User: The target is bacterial gluconokinase: MQDDRINKPHAIIVMGVSGCGKSSVGEKLAEALHLHFVEGDALHPASNVEKMSEGIPLTDEDRMPWLDLIGKRMQASLDKGEGIIVSCSALKRIYRDRLRAAAGGNLLFVYLEGSKALLTKRMGERKGHFMPVSLLESQLATLEVPTGESGVVTVDIGDTIEGIAATALRGLSTLGVMA

The starting minibinder is: SSSEDLALVTRLFVASIREYRIRSAEFAEAERLGAPNLGEVRRDYLDAKYNLSDAMTLFYQFFYDPEDDLQ

Folding the sequences together gives this model.
Amino acid sequence: MQDDRINKPHAIIVMGVSGCGKSSVGEKLAEALHLHFVEGDALHPASNVEKMSEGIPLTDEDRMPWLDLIGKRMQASLDKGEGIIVSCSALKRIYRDRLRAAAGGNLLFVYLEGSKALLTKRMGERKGHFMPVSLLESQLATLEVPTGESGVVTVDIGDTIEGIAATALRGLSTLGVMA
Amino acid sequence: SSSEDLALVTRLFVASIREYRIRSAEFAEAERLGAPNLGEVRRDYLDAKYNLSDAMTLFYQFFYDPEDDLQ
Repeated sequence: MQDDRINKPHAIIVMGVSGCGKSSVGEKLAEALHLHFVEGDALHPASNVEKMSEGIPLTDEDRMPWLDLIGKRMQASLDKGEGIIVSCSALKRIYRDRLRAAAGGNLLFVYLEGSKALLTKRMGERKGHFMPVSLLESQLATLEVPTGESGVVTVDIGDTIEGIAATALRGLSTLGVMA
Repeated sequence: SSSEDLALVTRLFVASIREYRIRSAEFAEAERLGAPNLGEVRRDYLDAKYNLSDAMTLFYQFFYDPEDDLQ
């Protein structure tokens, strides 16, 4: 008799604009759910990374394989019966739908939502280059807010990383993800 | 959408990649050697990693072909 505690595997994308905490929250969720965490940005084709490091702009052709690589990574995990958590901005509905199709409908999103002021503050606390407000505004203008789409948990980032993760876990539980 | 925004995004991205590569190599070496400043090097690496992730998020809003801008 199979153990009923072995749940259907889920792919979970932690999404949002720069500064929202995708990686930190993703790592906390992965710990709580006993899943692997993967940085979606680490799945870039090597040729894209080389172009970017040389200042060569990416084309539309370059961009679409990255979403497909994320999809393949999620599918590979799901095919082994293993869940996975991936960070990915996923700012447009068409990108989310492409990722959903790649995961065979077993994909959920955790959308980290925050004000421009809070996002700017969090990025400014990191050592290194500071993102200009105008570029963050451009990201926010590009974002097609996913709240209300099927399989999306929206979490306000006005809390600690632990608090954000706890809220995300409760939302995922209502969508059938077992800790 | 403006060519000024795209140029800024590209410069930010290139700078973030360079910083990330430097800090990543320093962290790997500090780990290998058990360096006494490992904690500081790790923090610098994590900051560079998160800065790159933020720049990557922004960069993927912009597909840029220099010939498309000549229109």

Reply: All structures and binding changes here are computed rather than measured, and reflect how a predictive model rates each variant's interface.

User: What do L58R, in the binder's second helix, and F63N, in the following loop, do together?

Reply: The starting design cannot be placed reliably on the target, so its contacts are unknown. The pair is predicted to be deleterious. Placement remains uncertain, and neither mutation can be blamed alone.

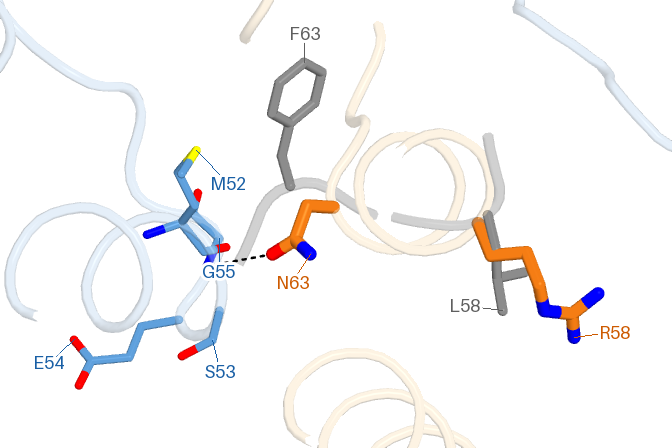
F63N and L58R near target M52, S53, E54 and G55, with the old binder overlaid on the new pose, old side chains gray, new ones orange and target residues blue. Each close-up shows one of several predicted models, with close polar atoms joined by dashes; the text follows the consensus of the predictions, so the two can differ.

User: And F63M alone?

Reply: F63 has no assignable partner, and the mutation is predicted to be neutral. There is still no dependable pose to interpret.

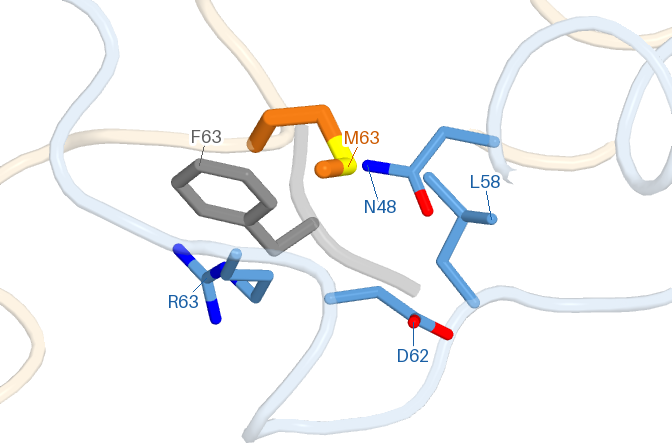
F63M, overlaid on the new pose near target L58, D62 and R63.

User: What about D47E with L58R, both in helix 2?

Reply: Neither original residue has known contacts. This variant is expected to be a weaker binder, and its position is unresolved too. Both unfavorable pairs share L58R, which casts suspicion on the arginine without isolating it.

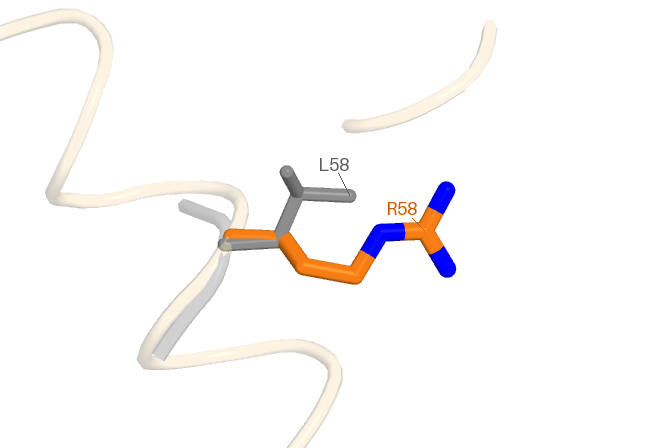
L58R, overlaid on the new pose, with no target residue close enough to draw.

User: Does R21L, in helix 1, change anything?

Reply: What R21 touches is unknown. The modelled interface is about as good with leucine, and no trustworthy pose emerges. The starting design remains the incumbent.

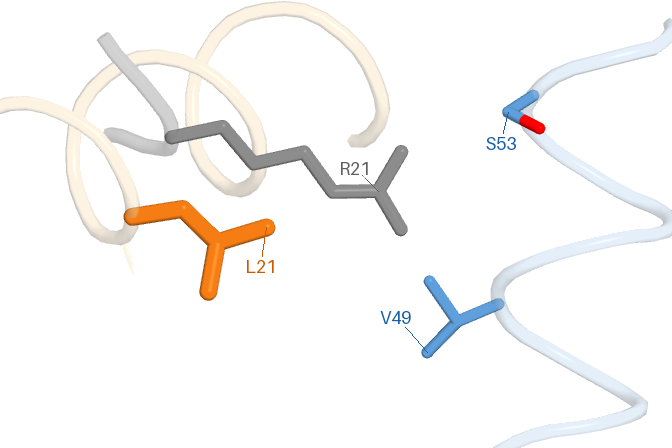
R21L near target V49 and S53.

User: How about I17R, one turn earlier?

Reply: I17 likewise has no defined contacts. The modelled interface improves, and I17R is carried forward in a new incumbent. The binder now takes a credible pose, with R17 just grazing target V49 and S53. A flexible polar side chain may suit this edge better than isoleucine, though so light a contact hardly explains the gain.

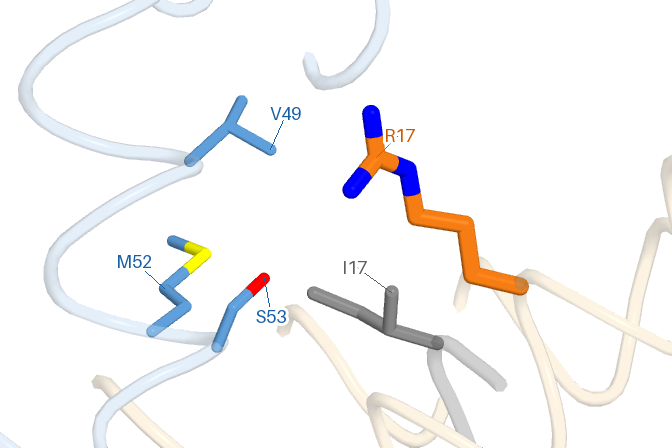
I17R beside target V49, M52 and S53.

User: On that incumbent, what does F59V do?

Reply: F59, in helix 2, rests against target M52. The mutation is predicted to be neutral and is not kept. Valine still reaches M52 while neighboring contacts shuffle, so a smaller hydrophobic side chain seems sufficient.

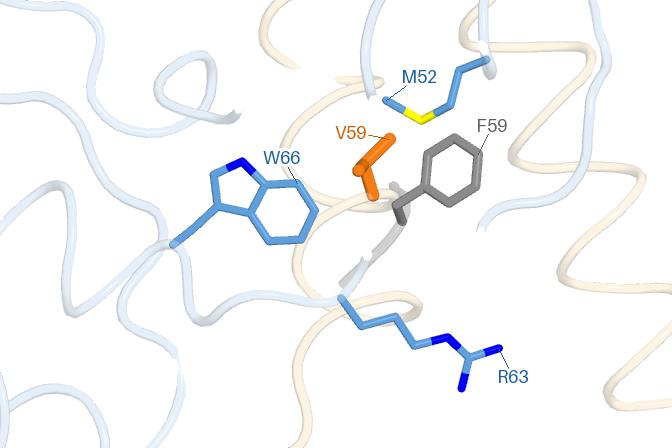
F59V with target M52, R63 and W66.

User: And Y64I, in the loop?

Reply: Y64 lies against target K92. The modelled interface holds level, so the incumbent stays. I64 meets target W66 and L67 and makes a backbone hydrogen bond to Y95, but binder T10 and F13 lose contacts, possibly cancelling the gain.

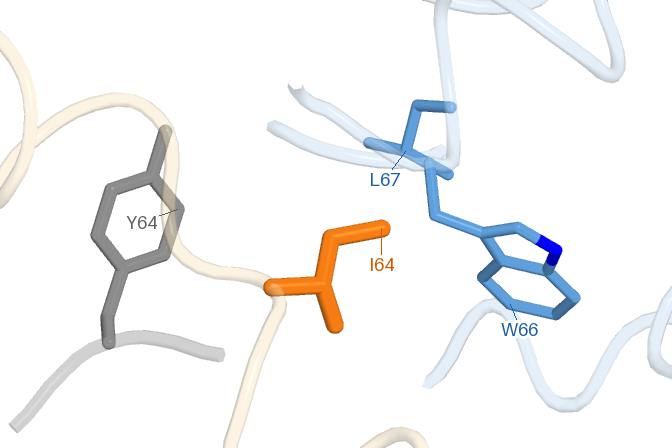
Y64I, overlaid on the new pose beside target W66 and L67.

User: What happens with T10E plus T57Y?

Reply: T10, in helix 1, touches target G55, while T57, in helix 2, sits against target V17 and S18 and hydrogen-bonds to K22. The variant is expected to be a weaker binder and loses its reliable pose. Tyrosine may be too large for the threonine's site, but the new charge could also contribute.

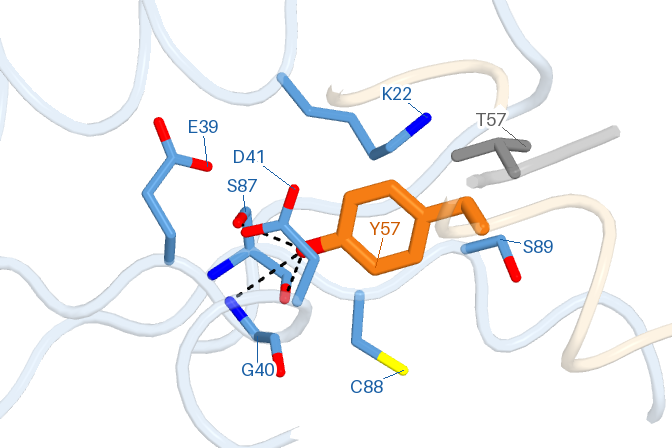
T57Y among target K22, E39, D41 and S89.

User: What about D54W, in helix 2?

Reply: D54 forms a salt bridge with target R126 and hydrogen bonds with S18 and the G19 backbone. The swap is predicted to be neutral and is not adopted. Tryptophan spreads over target S18, G19, M123, H129, F130 and M131, and hydrogen-bonds to the F130 backbone. This broader packing plausibly offsets the lost polar contacts, which include binder K49's salt bridge to target E27.

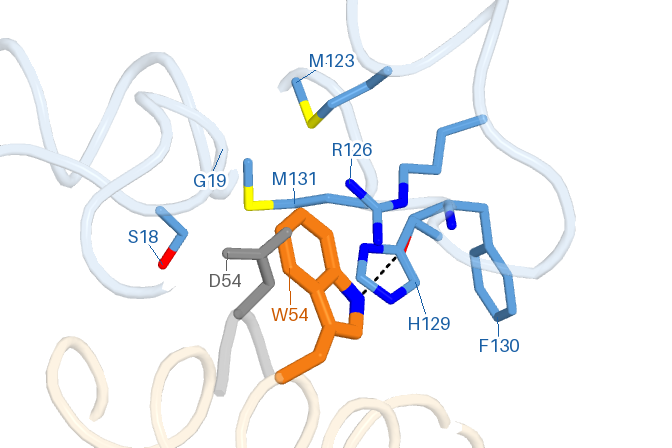
D54W surrounded by target S18, M123, R126, F130 and M131.

User: How does L58N fare?

Reply: Binder L58 nestles among target S18, M131, L135 and Q139. Predicted binding is essentially unchanged, and the incumbent stands. Asparagine keeps the M131 contact and hydrogen-bonds to S18 and Q139, suggesting that this partly polar site does not require a large hydrophobic residue.

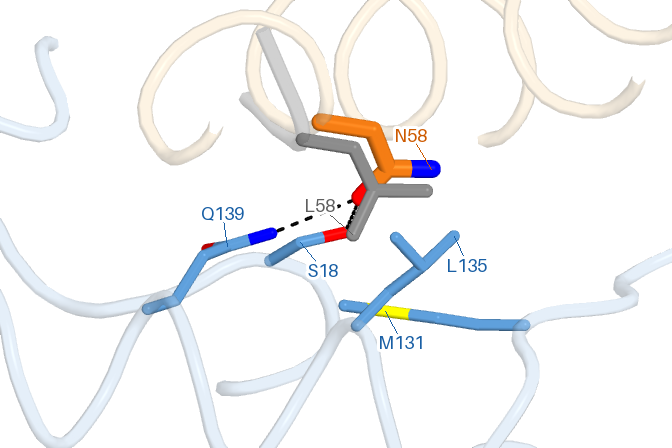
L58N with target S18, M131, L135 and Q139.

User: And N51Y, on the same helix?

Reply: N51 hydrogen-bonds to target R126 and the K127 backbone. With tyrosine, the modelled interface deteriorates and the pose becomes uncertain. The ring probably cannot reproduce the short amide's bonds to this target loop.

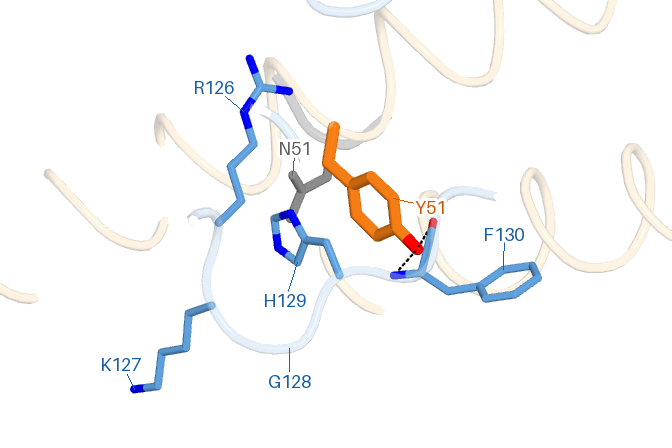
N51Y beside the target loop from R126 to F130.

User: What does L8F do in helix 1?

Reply: L8 contacts a hydrophobic patch of target F130, P132 and L135. Phenylalanine is predicted to be deleterious, leaving no dependable placement. Since both residues are hydrophobic, the ring's size or rigidity is the likelier problem.

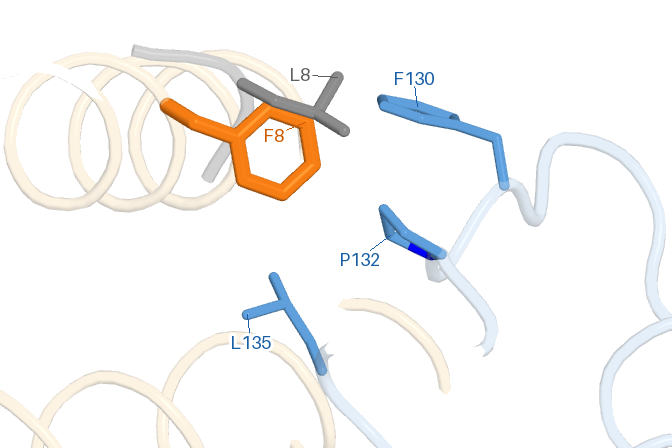
L8F facing target F130, P132 and L135.

User: Suppose a step combines T10M with T57Y?

Reply: Again, T10 touches target G55, and T57 meets V17, S18 and K22. A weaker binder is expected, with no settled pose. T57Y has now fared poorly alongside both a charged and a hydrophobic residue at binder position 10. That points toward the tyrosine, although position 10 might simply disfavor longer side chains.

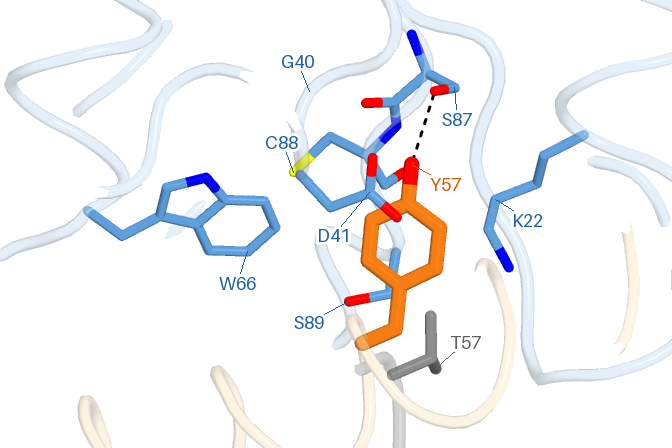
T57Y near target K22, D41, W66 and S89.

User: What about L58A with F63E?

Reply: In the incumbent, which still carries only I17R, L58 touches target S18, M131, L135 and Q139, and F63 leans on target T59, D60 and R63. The modelled interface improves greatly, and both mutations are carried forward. A58 retains only M131, while E63 forms a salt bridge with target K92. Binder L12 gains target M131 and binder D54 gains M123, although some other contacts disappear. Alanine may let the helices settle while glutamate anchors the loop, but this step cannot separate their effects.

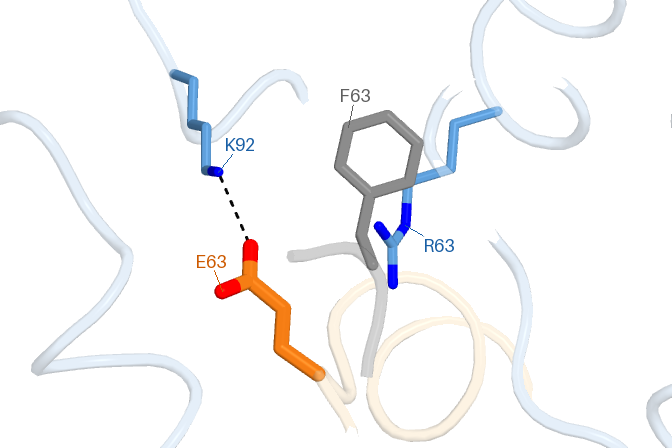
F63E, overlaid on the new pose with target R63 and K92.

User: And Q61N, at the end of helix 2?

Reply: Q61 hydrogen-bonds to target S89 and touches L91. Shortening it is predicted to be beneficial, so Q61N joins the incumbent. Asparagine keeps both contacts, while binder D5 picks up target L135 and binder Y60 picks up target L58. The shorter amide may allow a closer fit, as its own partners do not explain the difference.

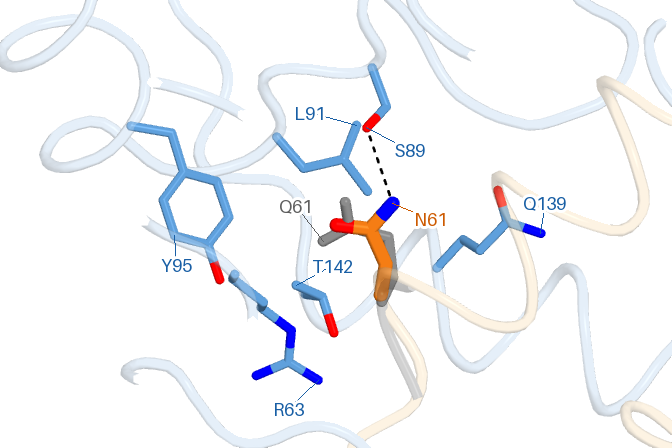
Q61N with target S89, L91 and their neighbors.

User: What does K49F do?

Reply: K49, in helix 2, forms a salt bridge with target E27. The variant is expected to be a far weaker binder and can no longer be placed reliably. Phenylalanine removes the charge pairing and offers the carboxylate only a nonpolar ring, which probably contributes. The bridge alone may not explain so large a drop, since it also vanishes in the neutral D54W variant.

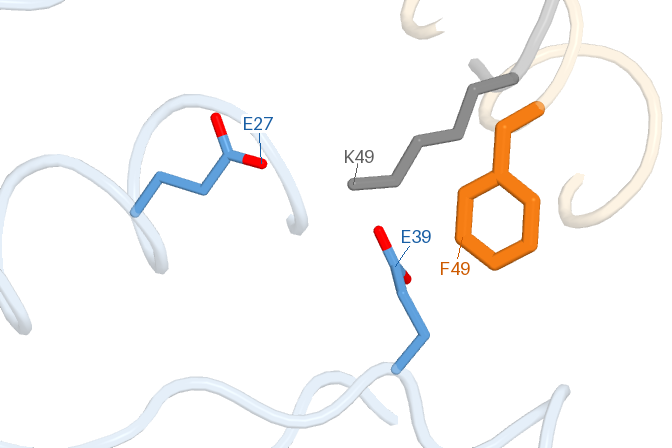
K49F near target E27 and E39.

User: Which design is best overall, and what does this target want from a binder?

Reply: The best carries I17R, L58A, Q61N and F63E, and is expected to be a far stronger binder than the start: SSSEDLALVTRLFVASRREYRIRSAEFAEAERLGAPNLGEVRRDYLDAKYNLSDAMTAFYNFEYDPEDDLQ

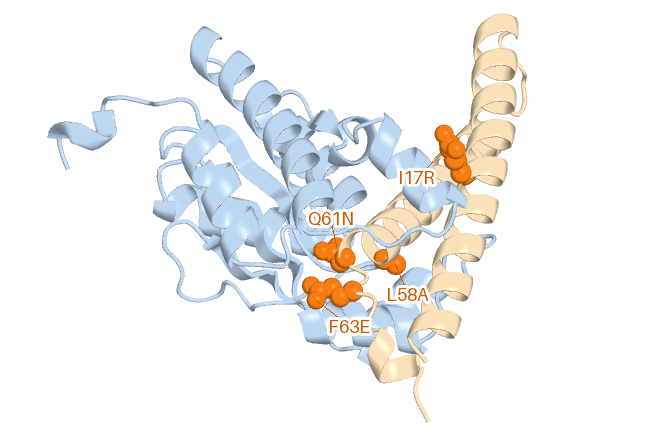
The final complex, with the target pale blue, the binder pale orange and side chains that differ from the start as orange spheres.

The predictions favor a largely polar face on helix 2. Binder K49 pairs with target E27, and binder D44 with target K127. Compact N51, D54 and T57 bond to the target's R126 and K127 loop and its S18 to K22 stretch. Farther along, the favored combination is a small residue at 58 against target M131, a short amide at 61 for target S89, and an acid at 63 for target K92, with the changes at 58 and 63 supported only as a pair.

Hydrophobic packing complements these bonds. Binder L8, V9 and L12 cover target F130, M131, P132 and L135, while binder F13, M56 and F59 gather around target M52. At the edge, arginine is favored at 17, where it hydrogen-bonds to target S53 in the final model.

Binder positions 54, 59 and 64 tolerate the replacements tried without predicted gain. The predictions disfavor the aromatic substitutions at 8, 49 and 51 and, less certainly because they appear only in pairs, tyrosine at 57, arginine at 58 and longer side chains at 10.